Reshaping a minibinder against a Brevundimonas baseplate assembly protein

The target is a baseplate assembly protein from Brevundimonas, possibly a single domain of it: MTGALDLSKLPPPAAVETLSFDAIVGALKADLIVRLPPMEAVLSYSSEPTVKLGEAFSYRELLLRDRINQGYKAATLAFSVGPDLDIAAANLAVQRLDAEEDEDFRSRAVMAPDGWSTAGPRRAYEFHARSASPLVAGVSVSSPSPGVVRVVILSDAPDGVADADLLATVLAALNDDEVRPFDQVEVVSAGVSTFNVRARLKIPSGPDAGPVEEAAQKAVRAYAAKRRKLNTGVVHNAITAALMQPGVEDVEVLEPMADIPAIPDTAPVLALVELEIEQL

The starting binder has 93 residues: HSFIEDMTDEELEEILESVVEEIMEKGLDPEEALIQLAAALGLSDSESARRLLRVFSEMLEEARREGNKEKAHIIAELIILLEDIMDEYEELN

In silico complex, binder last:
């Protein structure tokens, strides 16, 4: 039993078909020609009533095959969304937490077998800590001394800091009889390396700068959200790279001027993004 | 075995410049080119990935000073992709 599977890297299942209307129409025409060979001459005319009828049936077949694909995806943990994801996770005895987004829920559901296993107690603690509250954004488990388990919590709060209520909630979940009750459990908030992004975007004259600035704002915030993980740093030139969206001629990053180091049990947390537009 | 340990920064920069030029000239997929480069260099840990990041960062700054916008955008994409690879090495330990 493995808990390290990353579902985002799985290829689509072979049973999910790539659909092509033209391929379906072609197959229908080929079958008609086999069954009634004189039709070959007729089927080359797109205005022919028989071709129009075949296209109508081919479109309905496309819809049916798409419905089959949707049904298959809805049944899998890797590809389901919303209520279908709820059902797929229920097969693992995992329920969606209040306001839990699909990707956080999917990640936690993948860990459920580790919560049942004796093979990896660290993964079991992580599963139960994440299951205690949707506010748990990250978990690090270590053993600072024999018989002691330290659980570090990165909060989903804007500043990344787990408050006393969250820490107490996680501690209560980890002290349940169904988790490993013989260990002494410590639950603490993660360290936070707070940083800002201040940059000047050089954008060519002519196009409206508004959509380009909006794309750069979104991209740097998405990049920072990706880097918001325990034991992770930020390379400052990666911020430059994230801001170099289509339509951006050049980027001058004013802050941060140096890398944000990876620190144990600490996550980088973006506080402020200020982009200044310079039209060339 | 990692060949990157046996290389000087100058040798490494020449290889990285050649890869960037091939991407530009032949329209290669930057992600596939980077994966092949990592395999050829025997890239296997986050420290080696940081070394590549540093050299790409210097190349990005130079491309920007030269006004070579196409080169700068390609190097920018490679930096982000390499950071993802570095994260994968840290997760695998």
């Amino acid at each position: 039993m493995t808990g390290a599977l990353d579902l985002s890297k799985l290829p689509p299942p072979a049973a999910v078909e790539t659909l092509s209307f033209d391929a379906i129409v072609g197959a229908l025409k080929a079958d008609l020609i086999v069954r009634l060979p004189p039709m070959e001459a007729v089927l080359s005319y797109s205005s022919e009533p028989t071709v129009k009828l075949g296209e109508a049936f081919s479109y309905r077949e496309l819809l049916l095959r798409d419905r089959i694909n949707q049904g298959y995806k809805a049944a899998t943990l890797a590809f389901s969304v919303g209520p279908d994801l709820d059902i797929a996770a229920a097969n693992l005895a995992v329920q969606r937490l209040d306001a839990e987004e699909d990707e956080d829920f999917r990640s936690r559901a993948v860990m459920a077998p580790d919560g049942w296993s004796t093979a990896g107690p660290r993964r079991a603690y992580e599963f139960h800590a994440r299951s205690a509250s949707p506010l748990v954004a990250g978990v690090s488990v270590s053993s600072p001394s024999p018989g002691v388990v330290r659980v570090v919590i990165l909060s989903d709060a804007p500043d990344g800091v787990a408050d006393a209520d969250l820490l107490a909630t996680v501690l209560a979940a980890l002290n349940d009889d169904e988790v490993r009750p013989f260990d002494q459990v410590e639950v603490v908030s993660a360290g936070v390396s707070t940083f800002n992004v201040r940059a000047r975007l050089k954008i060519p004259s002519g196009p409206d700068a508004g959509p380009v600035e909006e794309a750069a704002q979104k991209a740097v915030r998405a990049y920072a959200a990706k880097r918001r993980k325990l034991n992770t740093g930020v390379v400052h030139n990666a911020i430059t790279a994230a801001l170099m969206q289509p339509g951006v001629e050049d980027v001058e990053v004013l802050e941060p001027m140096a890398d944000i180091p990876a620190i144990p049990d600490t996550a980088p947390v973006l506080a402020l993004v200020e982009l200044e537009i310079e039209q060339l | 075995h990692s060949f990157i340990e046996d290389m000087t920064d100058e040798e490494l920069e020449e290889i990285l410049e050649s890869v960037v030029e091939e991407i530009m000239e032949k329209g290669l997929d930057p992600e596939e080119a980077l994966i092949q480069l990592a395999a050829a260099l025997g890239l296997s840990d986050s420290e080696s990935a940081r070394r590549l990041l540093r050299v790409f960062s210097e190349m990005l700054e130079e491309a920007r000073r030269e006004g070579n916008k196409e080169k700068a955008h390609i190097i920018a994409e490679l930096i982000i992709l390499l950071e993802d690879i570095m994260d994968e090495y840290e997760e695998l330990n």

The site combines a small nonpolar patch, target A238, A241, A242 and M244, with charged flanks: basic K226 and R227, and acidic E249 and D250. Binder helix 4 covers the patch with H73, A76, I79 and I80, meets the basic flank with E83, D84 and D87, and pairs K69 with target E249. From helix 3, binder S57 and E61 touch target N237, and R64 pairs with target D250. All structures and changes in binding here come from computation, not measurement.

Would the binder bind better or worse after S57D, E61L and I79V together? Far worse, the prediction says. In helix 3, binder S57 rests against target N237 and E61 hydrogen-bonds to it, while I79 in helix 4 touches target A238. The candidate has no reliable pose. Altered polarity beside N237 or thinner packing on A238 could be responsible, but the replacements cannot be judged separately. None is kept.

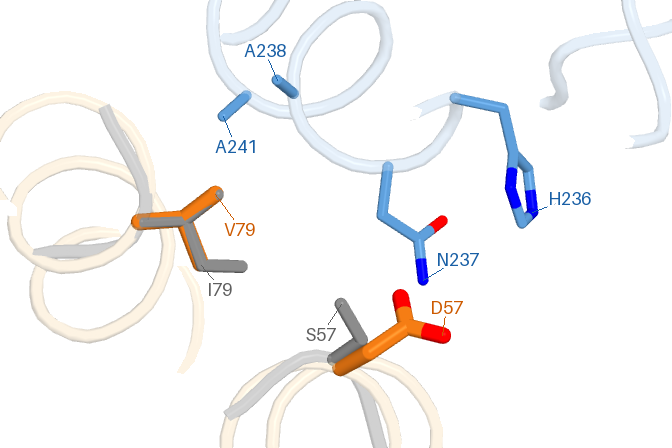
I79V and S57D laid onto the earlier pose, with old side chains in gray, new ones in orange, and target H236, N237, A238 and A241 in blue. Only one of the repeated predictions is pictured each time, with dashes for its possible hydrogen bonds; the discussion ignores those that don't recur across predictions.

Gain, loss or no change from H73Y? Essentially no change is predicted. At this helix 4 position, either ring lies against target M244, so tyrosine seems to do the same packing job as histidine. Binder E61 loses its hydrogen bond to target N237 at no evident cost. The starting sequence remains the best design so far.

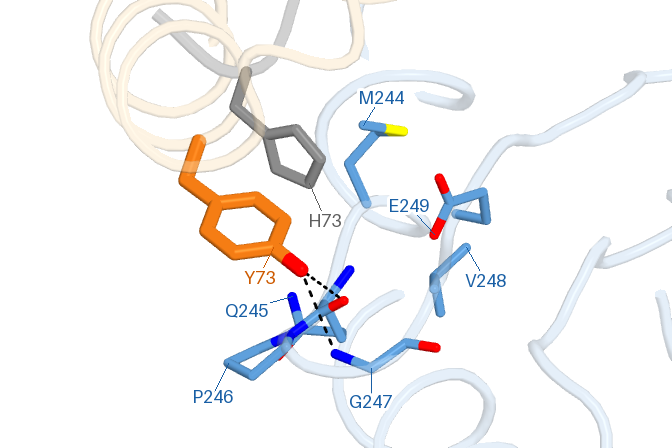
H73Y beside target M244 through E249.

Would you expect L53M, E61P and D87Q to loosen this binder's hold on the target? Yes, the modelled hold loosens. Beforehand, binder L53 grazes target V235, E61 hydrogen-bonds to target N237, and D87 forms a salt bridge with target R227. Afterward, the binder cannot be placed with confidence. Proline lacks a backbone amide hydrogen and may disrupt helix 3, though its effect is not isolated. All three are dropped.

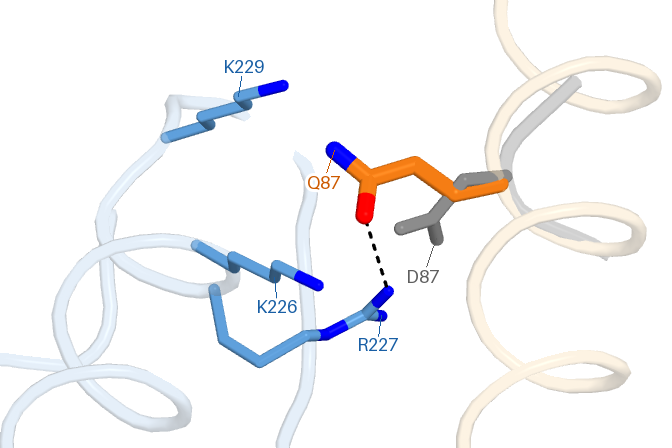
D87Q with target K226, R227 and K229.

Would binding be better or worse after K69E? Far worse, by prediction. The helix 4 lysine lies along target E249 and forms a salt bridge with it, whereas the glutamate candidate finds no dependable pose. Repulsion between two neighboring carboxylates is the likely reason, and the lysine stays.

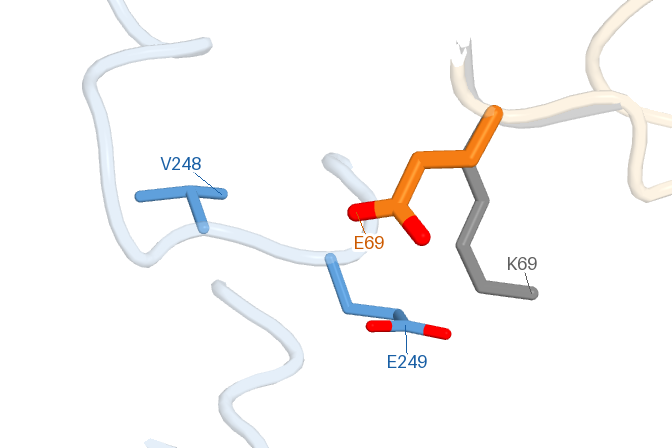
K69E laid onto the earlier pose, beside target V248 and E249.

Gain, loss or no change from I80F? A large computed loss. Binder I80, in helix 4, fits against target A241 and A242, and with phenylalanine no convincing complex emerges. Alanines let another helix approach closely, so a rigid aromatic ring probably has too little room. The isoleucine is retained.

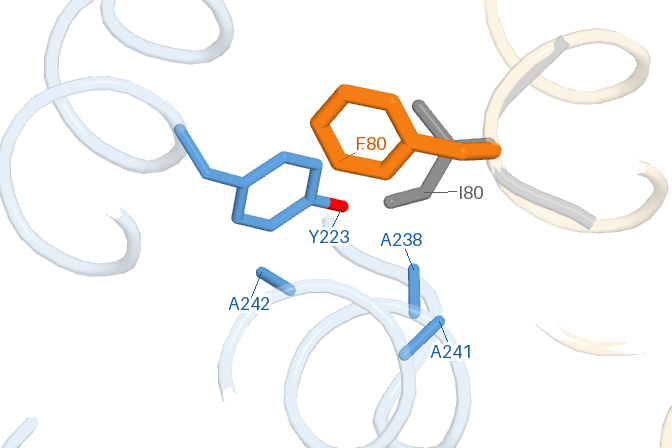
I80F laid onto the earlier pose, with target Y223, A238, A241 and A242.

Would you expect A76W to loosen the hold? Yes, it is predicted to loosen greatly. Binder A76 sits one helical turn from I80 and touches target A241. The tryptophan candidate has no trustworthy pose, plausibly because so large a side chain props the helices apart. It is discarded.

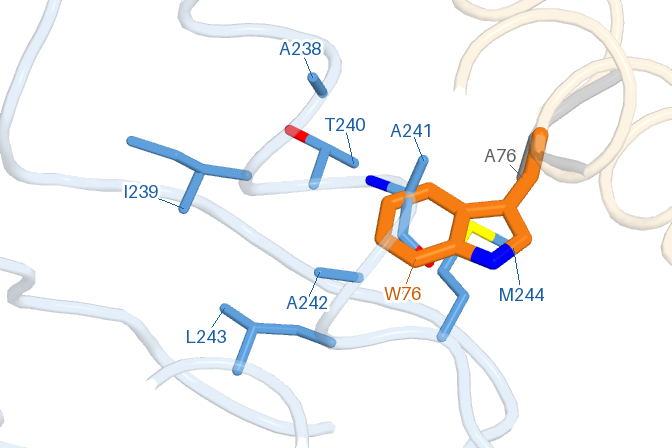
A76W laid onto the earlier pose, with target A238 through M244.

Would the binder bind better or worse after D87L? Better, according to the prediction. The helix 4 aspartate's salt bridge with target R227 gives way to leucine packing against target K226 and K229. Lysines have long hydrocarbon stems, which may explain why a nonpolar residue suits this charged area.

The pose also shifts. Binder L60 and I79 now touch target A241, and binder E83 touches target A238, while hydrogen bonds from E61 to target N237 and from E83 to the target V235 backbone disappear. Some of the benefit may come from this resettling. The candidate becomes the best design so far.

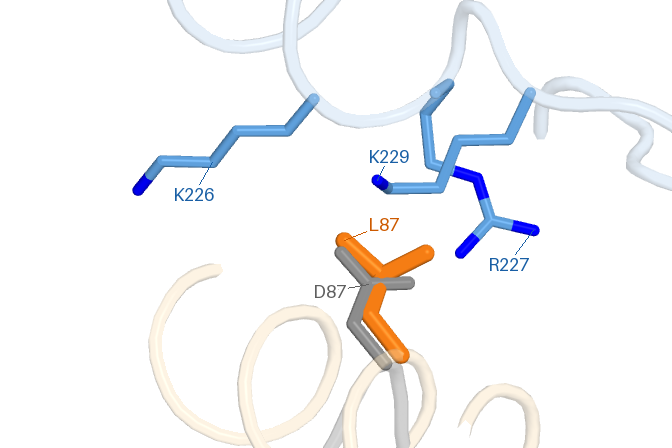
D87L with target K226, R227 and K229, the old binder laid onto the new pose.

Gain, loss or no change from A76V? A large loss is predicted. Binder A76 now nestles against target A241 and M244, and valine leaves the binder without a reliable placement. Valine adds only two carbons, but branches close to the backbone. Taken with the tryptophan result, this suggests a space that admits little more than a methyl group, and alanine stays.

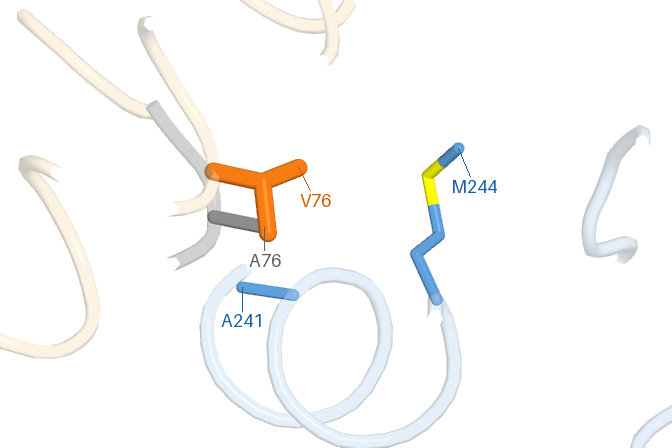
A76V with target A241 and M244.

Would you expect K69R to loosen the hold? No, the computed hold is about the same. Arginine preserves the packing and salt bridge with target E249 and adds a hydrogen bond to that residue's backbone. The extra bond brings no clear benefit, perhaps because it merely replaces one to water. The replacement is not carried forward.

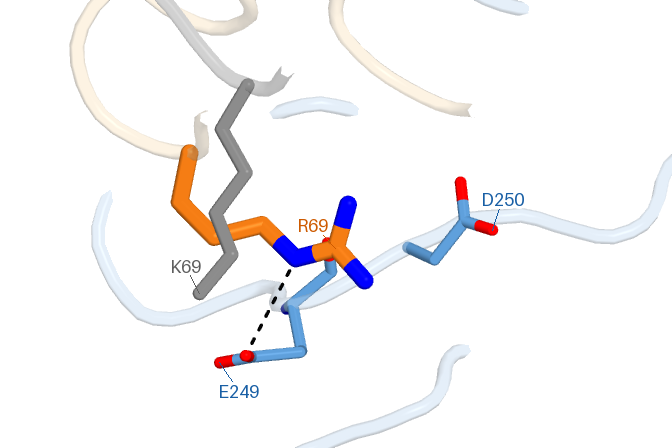
K69R with target E249 and D250.

Would binding be better or worse after E83D? It is predicted to be far better. In the best design so far, binder E83 in helix 4 touches target Y223 and A238 and forms a salt bridge with target R227. Aspartate keeps the bridge and the Y223 packing, and hydrogen-bonds to Y223. It gives up A238, and binder L60 leaves target A241. Being one carbon shorter, aspartate may position the same charge more neatly, with less flexibility to lose on binding. E83D joins D87L in the best design so far.

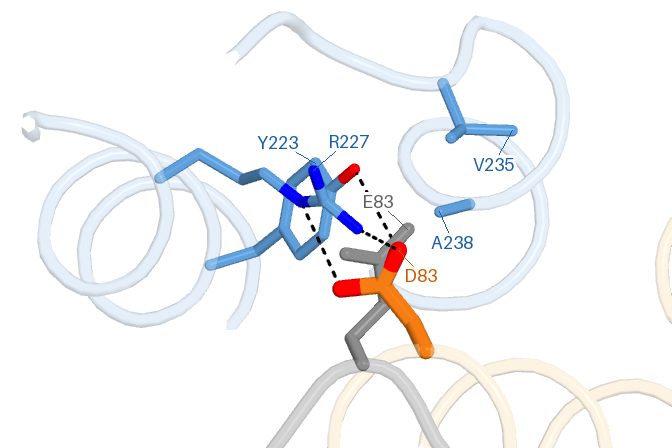
E83D with target Y223, R227, V235 and A238.

Gain, loss or no change from E61D, K69V and I74V together? A predicted gain. Binder E61 has no lasting target contact at this stage, and D61 just brushes target N237. Binder K69 now lies against target E249 without a salt bridge, and valine maintains that packing, so positive charge appears dispensable here. Position 74 in helix 4 makes no stable target contact with either side chain.

Elsewhere, binder I80 loses a contact with target A238, and D83 loses its hydrogen bond to target Y223, suggesting that bond is not essential. The contacts do not explain the gain, and no single replacement can take credit. All three enter the best design so far.

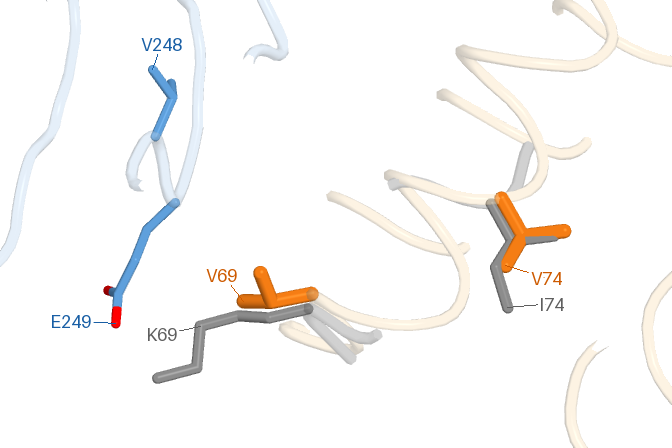
K69V and I74V with target V248 and E249.

Would you expect E5D to loosen the hold? No, the modelled hold is much the same. Binder position 5 lies in a loop, where neither acid engages the target steadily, so shortening it presumably matters little. E5 stays.

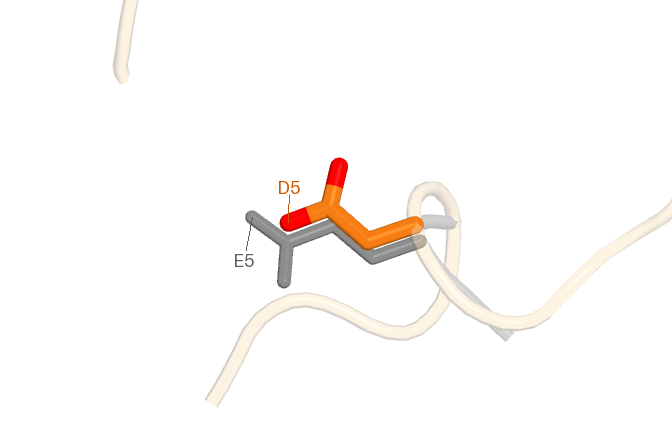
E5D, with no target residue near enough to draw.

Would the binder bind better or worse after L92Y? Neither, as binding is expected to be similar. At this position near the end of helix 4, neither leucine nor tyrosine makes a persistent target contact, leaving the new ring and hydroxyl with apparently little to contribute. The candidate is set aside.

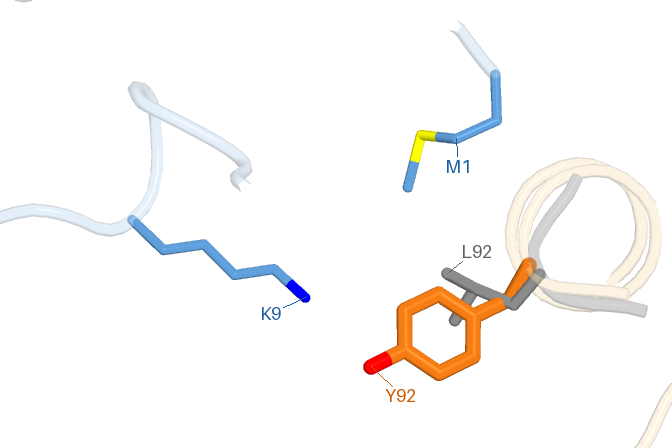
L92Y with target M1 and K9.

Gain, loss or no change from A72F, H73W and D84R, all in helix 4? A large predicted loss. Binder F72 presses against target M244, which alanine only skims. W73 still touches M244 but lacks the hydrogen bonds that H73 by now makes to the backbone of target M244 and V248. R84 forfeits the salt bridge with target K226 and finds no steady partner.

Binder V69 also leaves target E249. New hydrogen bonds from binder S57 to target N237 and binder D83 to target Y223, plus I79 packing against N237, do not compensate. Crowding around M244, lost backbone bonds and a positive charge facing K226 are all plausible causes. None of the replacements is kept.

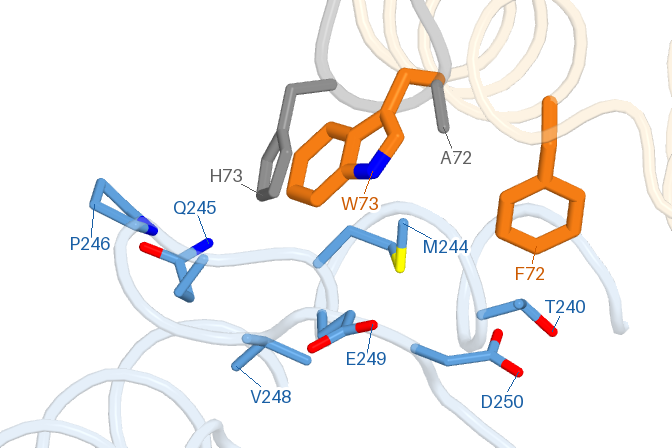
H73W and A72F with target residues including T240, M244, V248 and E249.

Would you expect L53G, M86T and E90K to loosen the hold? No, the predicted hold is roughly unchanged. Glycine removes the packing of binder L53, in helix 3, against target V235. In helix 4, threonine loses the faint contacts of M86 with target R227 and V235, while E90K trades a salt bridge with R227 for hydrogen bonds to target T232 and the backbone of target N231. Binder L60 and D84 gain packing against target A241 and K226, respectively. These changes may cancel, or each may be minor. The best design so far stands.

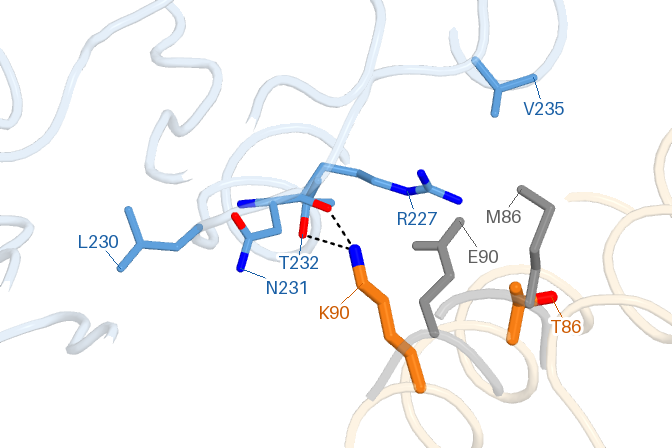
E90K and M86T with target R227, L230, N231, T232 and V235.

The best design overall carries E61D, K69V, I74V, E83D and D87L, has a confidently modelled interface, and is predicted to bind far better than the start: HSFIEDMTDEELEEILESVVEEIMEKGLDPEEALIQLAAALGLSDSESARRLLRVFSEMLDEARREGNVEKAHVIAELIILLDDIMLEYEELN

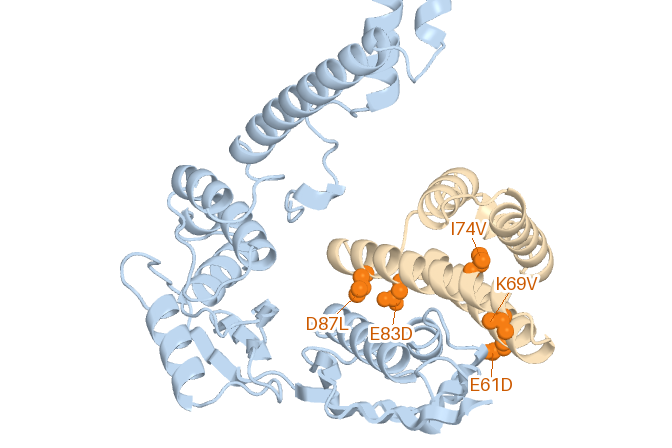
The whole final complex, with the target pale blue, the binder pale orange, and side chains that differ from the start as orange spheres.

The predictions favor a binder whose helix 4 lies close against target A238, A241, A242 and M244, with alanine at binder position 76 and isoleucines at 79 and 80. At the basic flank, they favor a short acid at 83, facing target Y223 and R227, and leucine at 87, against target K226 and R227. These two are the only gains traced to single replacements. Binder D84, E90 and E91 add salt bridges to target K226, R227 and K229, respectively, though their separate worth is untested, as is that of binder R64 with target D250.

Toward the acidic flank, the predictions accept histidine or tyrosine at binder position 73 against target M244, and lysine, arginine or valine at 69 against target E249. They argue most clearly against an acid at 69, added bulk at 76 and an aromatic ring at 80. Less certainly, since the replacements come in groups, they discourage proline in helix 3, large rings at both 72 and 73, and a positive charge at 84.